Fitting a helical minibinder to a bacterial four-helix bundle

A patch of leucines and tyrosine surrounded by charged and polar side chains poses an awkward chemical problem. A binder has to cover the greasy part while making up for the water it strips from the polar rim. The target here, a four-helix bundle protein from bacteria, offered such a site, with a rim rich in glutamate.

Target sequence: MRNYKKYEVWELSHHLVKEIYLVTSQYPKEELFGLISQIRRAAISIPNNIAEGCGRWTDKEFGRFIDISIGSANETEYLLLLSMELNYISKEKYQILSQQLNLIRQKLIQLRKVLGFTQEAGSRKH

The starting design was a 64-residue minibinder with two helices.

Starting sequence: MKRKKRLRKRAKRLYKRKNKAIQKLIKALKRDPDSPEARRERRKYRRRIKRLAAKIKAVRAELS

Co-folded model of the target and the binder:
Amino acid sequence: MRNYKKYEVWELSHHLVKEIYLVTSQYPKEELFGLISQIRRAAISIPNNIAEGCGRWTDKEFGRFIDISIGSANETEYLLLLSMELNYISKEKYQILSQQLNLIRQKLIQLRKVLGFTQEAGSRKH
Amino acid sequence: MKRKKRLRKRAKRLYKRKNKAIQKLIKALKRDPDSPEARRERRKYRRRIKRLAAKIKAVRAELS
């Protein structure tokens, strides 16, 4: 089985999760079960699905979890953009986090290319 | 029973509506990005969230 801790993209996304917890702790407390919980859930899903995929035996299964991580990175960035528009975070903080998410997304896409297949490849006869 | 207690209750209701709109926006984000319907829904709920946030800001200004 793959060791998820050796993947740079896991390490980057793990670090991002910690930053998002710090940033969202400063949101209005009334958002605890609203925007705070939604951003944290989306952010945590990024490294969790990398780790889950590393527990799989085939590149095809691994790739499915990488696809989930990519979607979670997109959701996280969109909710951070909304956070900036609501004035919960500064434009500068949003730009720093968005750059980190863009790097994570690029590395997830590269990893998926190395795996050689999309979800479509899994529809072949088995 | 003071005006501030009524304003806090109003803010709570507005936050619940905003949370519901955020959940609908997230659902729309998971739909086909090329769908005109999905694009309209994303725009609809993003605007609703911003309107609700403005109402909450006004209520909180009266509380301060």
């Amino acid at each position: 089985m793959r060791n998820y801790k050796k993947y740079e993209v896991w390490e980057l996304s793990h670090h991002l999760v910690k930053e998002i917890y710090l940033v969202t702790s400063q949101y209005p407390k009334e958002e605890l079960f609203g925007l705070i919980s939604q951003i944290r859930r989306a952010a945590i899903s990024i490294p969790n699905n990398i780790a889950e995929g590393c527990g799989r035996w085939t590149d095809k299964e691994f790739g499915r979890f990488i696809d989930i991580s990519i979607g979670s990175a997109n959701e996280t960035e969109y909710l951070l953009l909304l956070s900036m528009e609501l004035n919960y975070i500064s434009k500068e903080k949003y730009q720093i986090l968005s750059q980190q998410l863009n790097l994570i997304r690029q590395k997830l896409i590269q990893l998926r290319k190395v795996l050689g297949f999309t979800q479509e490849a899994g529809s072949r006869k088995h | 029973m003071k005006r501030k207690k009524r304003l806090r209750k109003r803010a709570k209701r507005l936050y619940k509506r905003k949370n519901k709109a955020i959940q609908k926006l997230i659902k729309a984000l998971k739909r086909d990005p090329d769908s005109p319907e999905a694009r309209r829904e994303r725009r609809k709920y993003r605007r609703r969230i911003k309107r609700l946030a403005a109402k909450i800001k006004a209520v909180r200004a009266e509380l301060s």

Every structure and effect described here was computed, and none has been confirmed by experiment.

At the outset, the binder's first helix ran from Tyr15, beside target Glu30 and Glu31, through Ile22 and Ile26 to Leu29, on target Tyr78. Its second helix set Ile49 against target Leu82 and Leu86, and paired Arg46 and Lys50 with target Glu85. Each mutant was built on the best design so far and compared with it.

Ala53→Gly, in the binder's second helix, left predicted affinity about the same. Alanine only grazed target Leu86, as did glycine, so the missing methyl group probably had little to contribute. The starting design stayed in place.

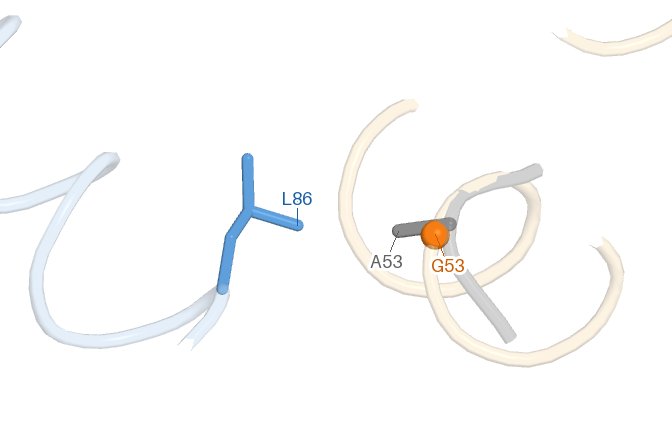
Ala53→Gly near target Leu86, with the old side chain in gray, the new one in orange and target residues in blue. Dashes in these pictures mark polar contacts in a single prediction; the text counts only contacts that most of the models share.

Tyr15→Asp/Gln23→Thr/Arg46→Val made no real difference to the modelled interface and was not kept. Tyrosine had rested on target Glu30 and Glu31, whereas aspartate just brushed Glu30. Threonine, like glutamine, hardly reached target Gln38, and valine gave up the salt bridge to target Glu85. Binder Lys18, Asn19 and Leu25 lost contacts too, and the structure does not explain why all this cost so little.

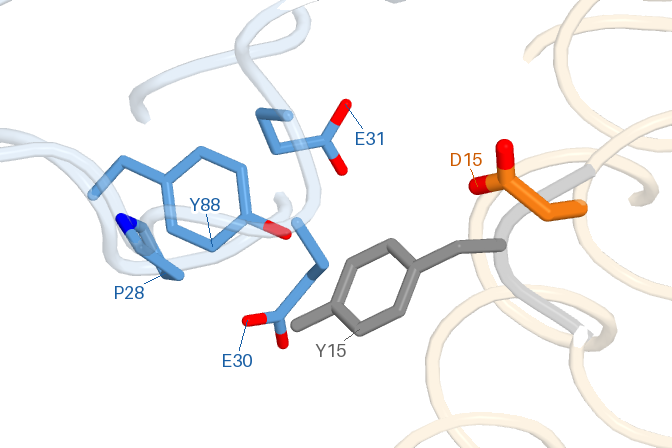
Tyr15→Asp with target Pro28, Glu30, Glu31 and Tyr88.

Leu29→Arg was predicted to bind more weakly. The leucine had lain against the ring of target Tyr78, and with arginine there the binder could no longer be placed reliably. A long, charged side chain was probably a poor substitute at this nonpolar contact.

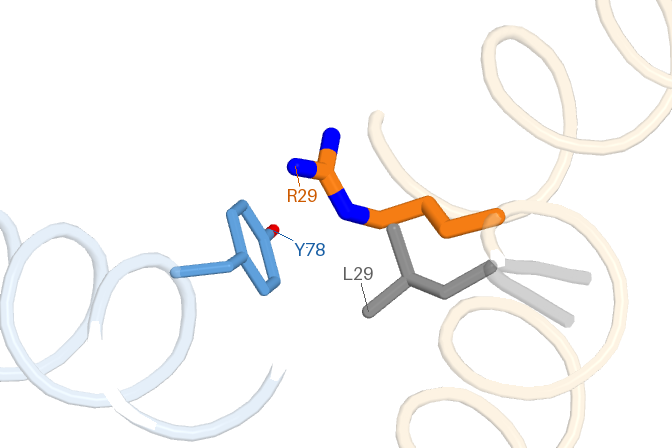
Leu29→Arg beside target Tyr78.

With Leu29→Ala/Arg46→Ile/Lys50→Arg, the modelled interface deteriorated. The original residues had covered target Tyr78 and formed salt bridges to target Glu85. This mutant also lacked a dependable binding position, so its contacts could not be read or the loss assigned to one mutation.

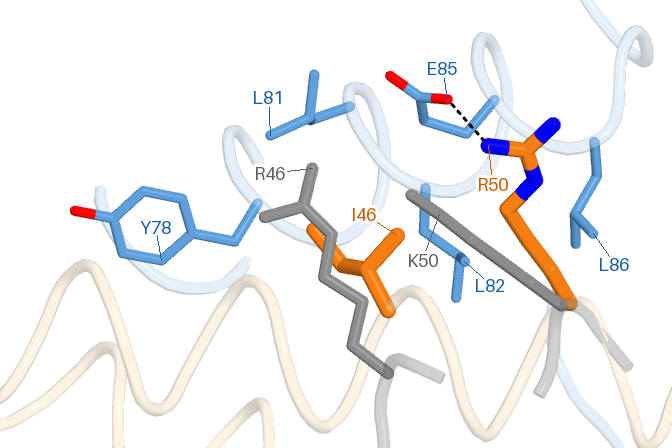
Arg46→Ile and Lys50→Arg with target Tyr78, Leu82, Glu85 and Leu86.

Predicted affinity was essentially unchanged by Tyr15→Met/Leu25→Val/Arg46→Lys. Methionine held on to target Glu30 but not Glu31, valine still met target Tyr78, and lysine preserved the salt bridge to target Glu85. Binder Gln23 gained a hydrogen bond to target Gln38, while binder Lys18 and Asn19 lost contacts. These swaps largely preserved the chemistry, and the starting design remained the best so far.

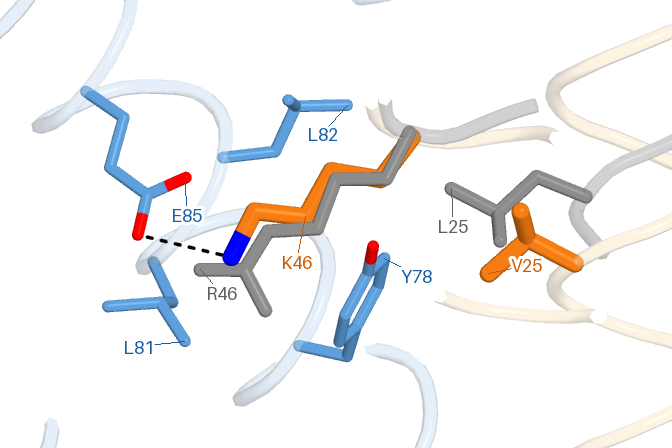
Arg46→Lys and Leu25→Val with target Tyr78, Leu81, Leu82 and Glu85.

Tyr15→Leu on its own was predicted to bind far more tightly. Leucine sat against target Glu30 without reaching Glu31. Elsewhere, binder Ile22 settled onto target Gly34, and binder Arg46 gained a hydrogen bond to target Tyr78 and contact with Leu82. Binder Lys18 lost its hydrogen bond to target Tyr88, and binder Asn19 left Gly34. The helices may have seated better overall, though the contacts do not fully explain so large a gain. This became the best design so far.

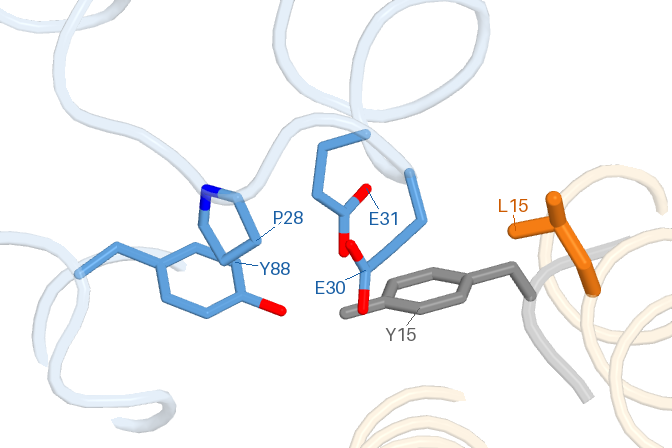
Tyr15→Leu with target Pro28, Glu30, Glu31 and Tyr88.

Leu29→Glu was predicted to destabilize the complex severely and was dropped. Leucine had by then been touching target Glu75 as well as Tyr78, and the mutant yielded no trustworthy arrangement of the two chains. Glutamate would both weaken the nonpolar cover and bring like charges together. Since arginine also fared poorly, the position seemed to need a hydrophobic residue more than either charge.

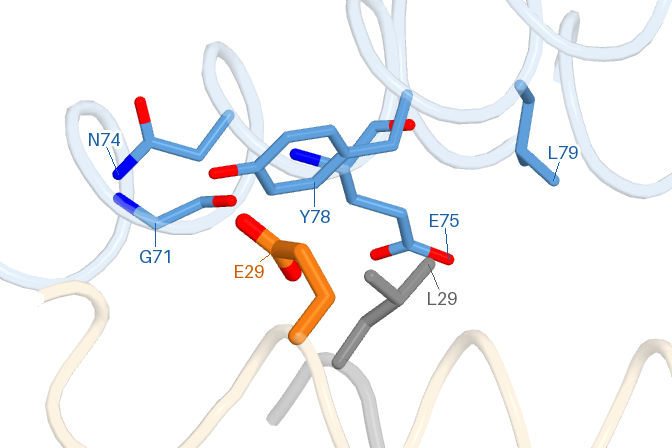
Leu29→Glu with target Asn74, Glu75, Tyr78 and Leu79.

The modelled interface improved with Ile22→Leu, which was carried forward. Both isomers touched target Gly34, Leu35 and Gln38, and binder Arg46 actually lost its contact with target Leu82, so the contacts alone do not account for the gain. Leucine branches farther from the backbone and suits a helix better, which may have helped it fit the space beside the target's glycine.

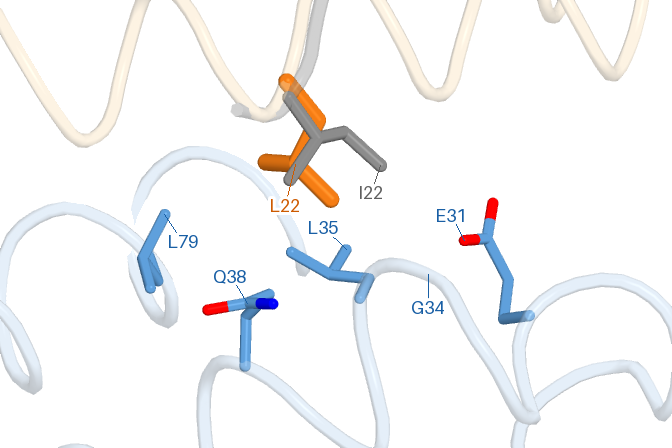
Ile22→Leu with target Gly34, Leu35, Gln38 and Leu79.

Lys30→Arg had no appreciable effect on predicted affinity and was set aside. The binder's lysine lay close to the like charge of target Arg41. Arginine added a salt bridge to target Glu75 but remained near Arg41, and the new pairing may have been worth little at the edge of the site.

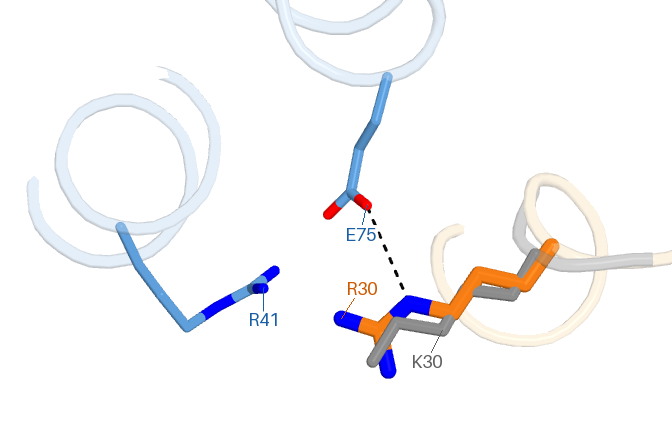
Binder Lys30→Arg with target Arg41 and Glu75.

Leu15→Trp/Ile26→Val/Arg46→His was predicted to stabilize the complex. Tryptophan spanned target Glu30 and Glu31, where leucine had reached only the former. Valine kept isoleucine's contact with target Gln38 and added Leu79. Histidine retained the hydrogen bond and packing with target Tyr78, exchanged the Glu85 salt bridge for a hydrogen bond, and leaned on Leu82. A compact polar ring plausibly suited this mixed surface, although no single mutation could be credited. Binder Arg42 and Lys50 lost packing against target Tyr78 and Leu86, respectively. All three mutations entered the best design so far.

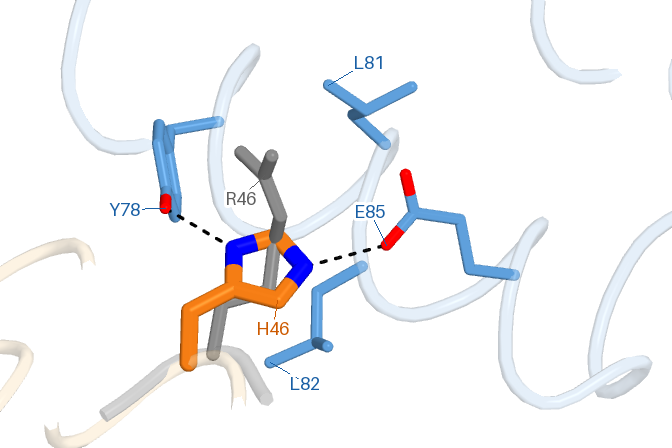
Arg46→His with target Tyr78, Leu81, Leu82 and Glu85.

Lys2→Ala/Arg8→Glu/Lys30→Arg was predicted to bind about as well as its parent and was not adopted. Binder positions 2 and 8 made no lasting contact with the target before or after. Arginine again paired with target Glu75 while staying close to Arg41.

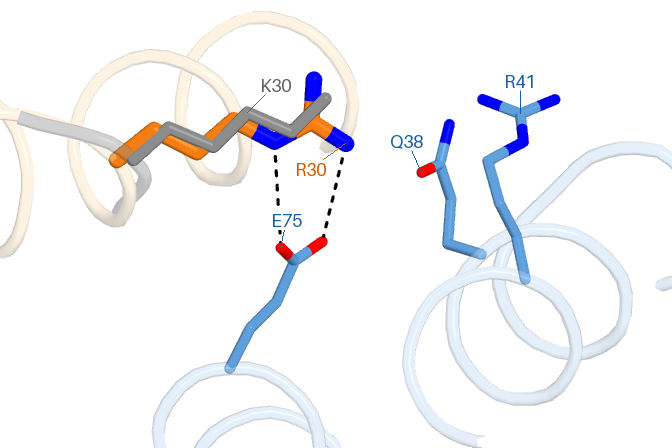
Binder Lys30→Arg with target Gln38, Arg41 and Glu75.

Predicted affinity was lower for Lys18→Ala, so the lysine stayed. Its salt bridge to target Glu31 disappeared, and the alanine, along with binder Trp15 and Asn19, moved onto target Phe33. Asn19 also hydrogen-bonded to that residue's backbone. These new contacts apparently could not replace the charge pair.

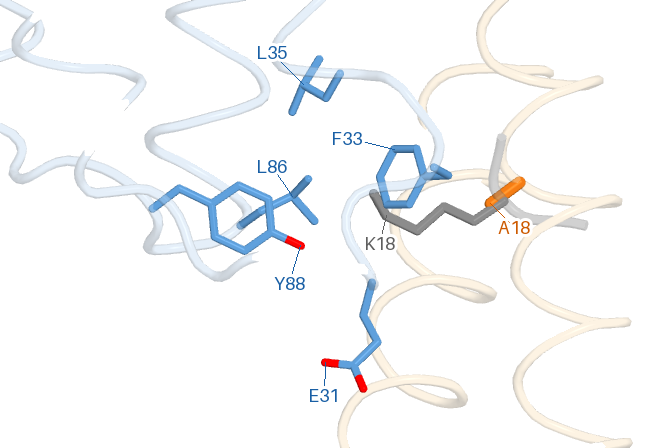
Lys18→Ala with target Glu31, Phe33, Leu35 and Tyr88.

Gln23→Asn/Leu25→Phe/Lys30→Arg was predicted to bind more weakly and was discarded. Asparagine gained a hydrogen bond to target Gln38, and arginine paired with target Glu75. Phenylalanine, however, lay on target Leu79 and Leu82 instead of Tyr78, while binder His46 lost its hold on Tyr78 and Leu82. The larger ring may have displaced the histidine, but that mutation was not tested alone.

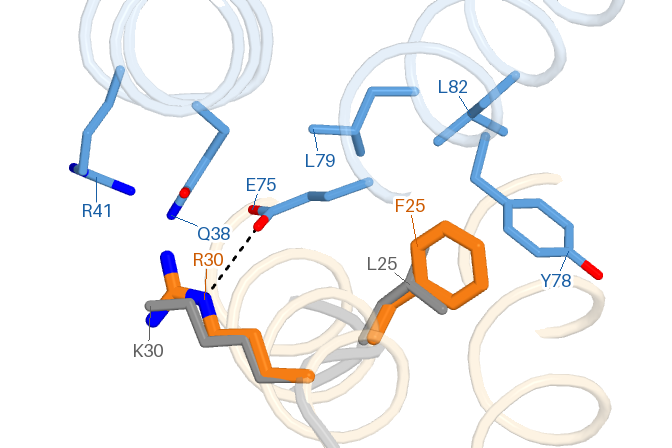
Binder Leu25→Phe and Lys30→Arg with target Arg41, Glu75, Tyr78, Leu79 and Leu82.

After Leu22→Asn, the modelled interface deteriorated, and leucine was retained. Packing against target Gly34, Leu35 and Gln38 gave way to a backbone hydrogen bond with Gln38. Asparagine resembles leucine in shape, so the likely trouble was placing a polar amide where a hydrocarbon had fitted.

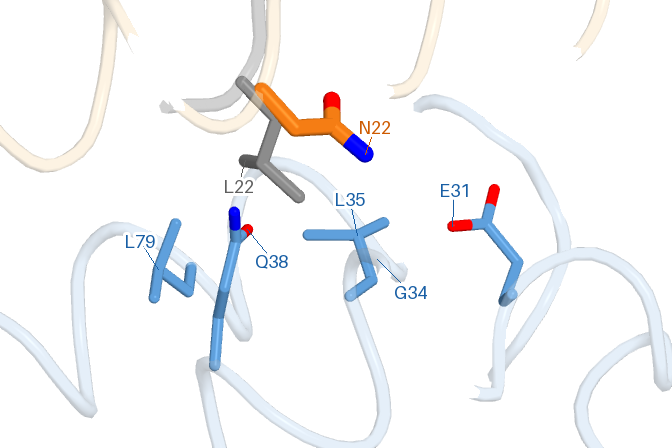
Leu22→Asn with target Gly34, Leu35, Gln38 and Leu79.

Leu22→Phe/Leu25→Val/Lys30→Val gave a far lower predicted affinity and went no further. Phenylalanine kept leucine's partners and extended to target Leu79 and Leu82, and Val25 still met target Tyr78. Binder Val30 removed the charge near target Arg41 and only skimmed Glu75. Binder Ile49 gained target Leu86, but binder Leu29 lost Leu79. Crowding by the phenylalanine is one possible explanation, though the mutations cannot be separated. Touching more of the target did not ensure a better fit.

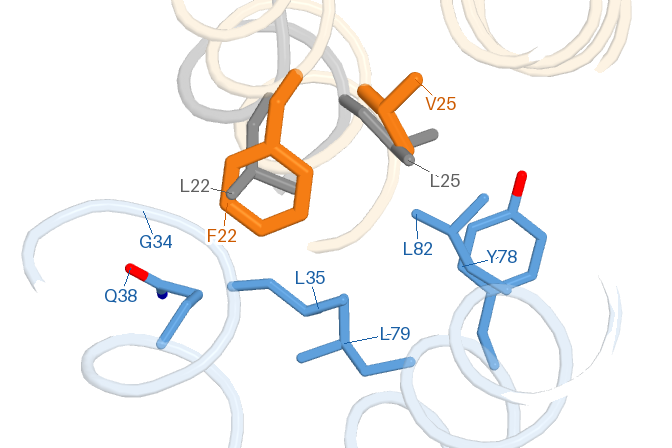
Leu22→Phe and Leu25→Val with target Gly34, Leu35, Gln38, Tyr78, Leu79 and Leu82.

Val26→Lys was predicted to destabilize the complex sharply, so valine stayed. Lysine still touched target Gln38, but it lost Leu79 and brought a positive charge near Arg41. Binder Lys30 shifted away from Arg41 to pair with target Glu75, which evidently did not compensate. Lost nonpolar contact and repulsion probably both contributed.

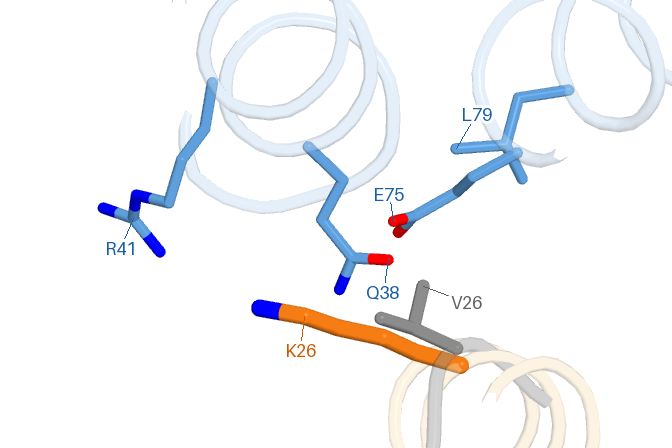
Val26→Lys with target Gln38, Arg41, Glu75 and Leu79.

Lys30→Glu left the modelled interface about where it was and was not kept. The glutamate formed a salt bridge with target Arg41 but came close to target Glu75. Between opposite charges, either sign on the binder seemed to meet both an attraction and a repulsion.

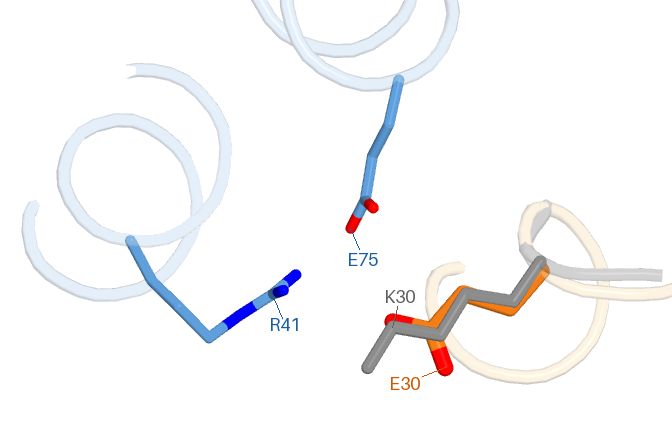
Binder Lys30→Glu with target Arg41 and Glu75.

The best design overall carried Tyr15→Trp/Ile22→Leu/Ile26→Val/Arg46→His relative to the start. It was predicted to bind far more tightly than the starting design, with a confidently modelled interface.

Final sequence: MKRKKRLRKRAKRLWKRKNKALQKLVKALKRDPDSPEARRERRKYHRRIKRLAAKIKAVRAELS

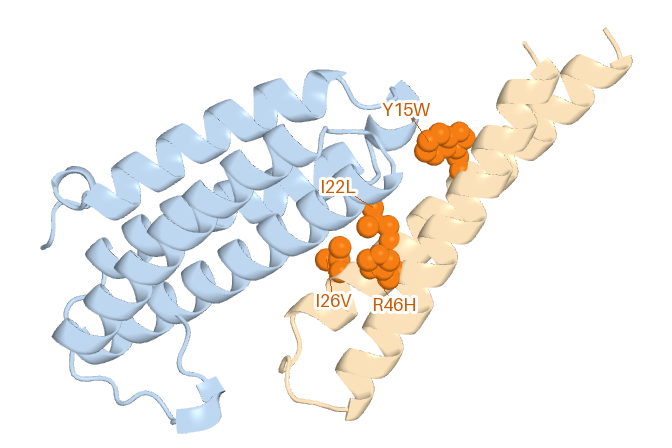
The final complex, with the target in pale blue, the binder in pale orange and side chains that differ from the start as orange spheres.

Against this target, the predictions favor a stripe of moderately sized hydrophobic residues on the binder's first helix. That means leucine at 22 over target Gly34, Leu35 and Gln38, valine or a similar aliphatic residue at 26 by target Leu79, and leucines at 25 and 29 on target Tyr78. At binder position 15, leucine beat tyrosine in isolation, and tryptophan served well in combination.

Around that stripe, the predictions favor binder Lys18 paired with target Glu31. Histidine at 46, meeting target Tyr78, Leu82 and Glu85, also belonged to a favorable combination. Binder Ile49 on target Leu82 and the salt bridges from binder Lys50 and Arg60 to target Glu85 and Glu30 completed the interface, though none was tested alone. Binder position 30 accepted either charge. The changes to avoid are a polar residue at binder position 22, a positive charge at 26, either charge at 29, loss of Lys18 and, less certainly, bulky rings at 22 or 25.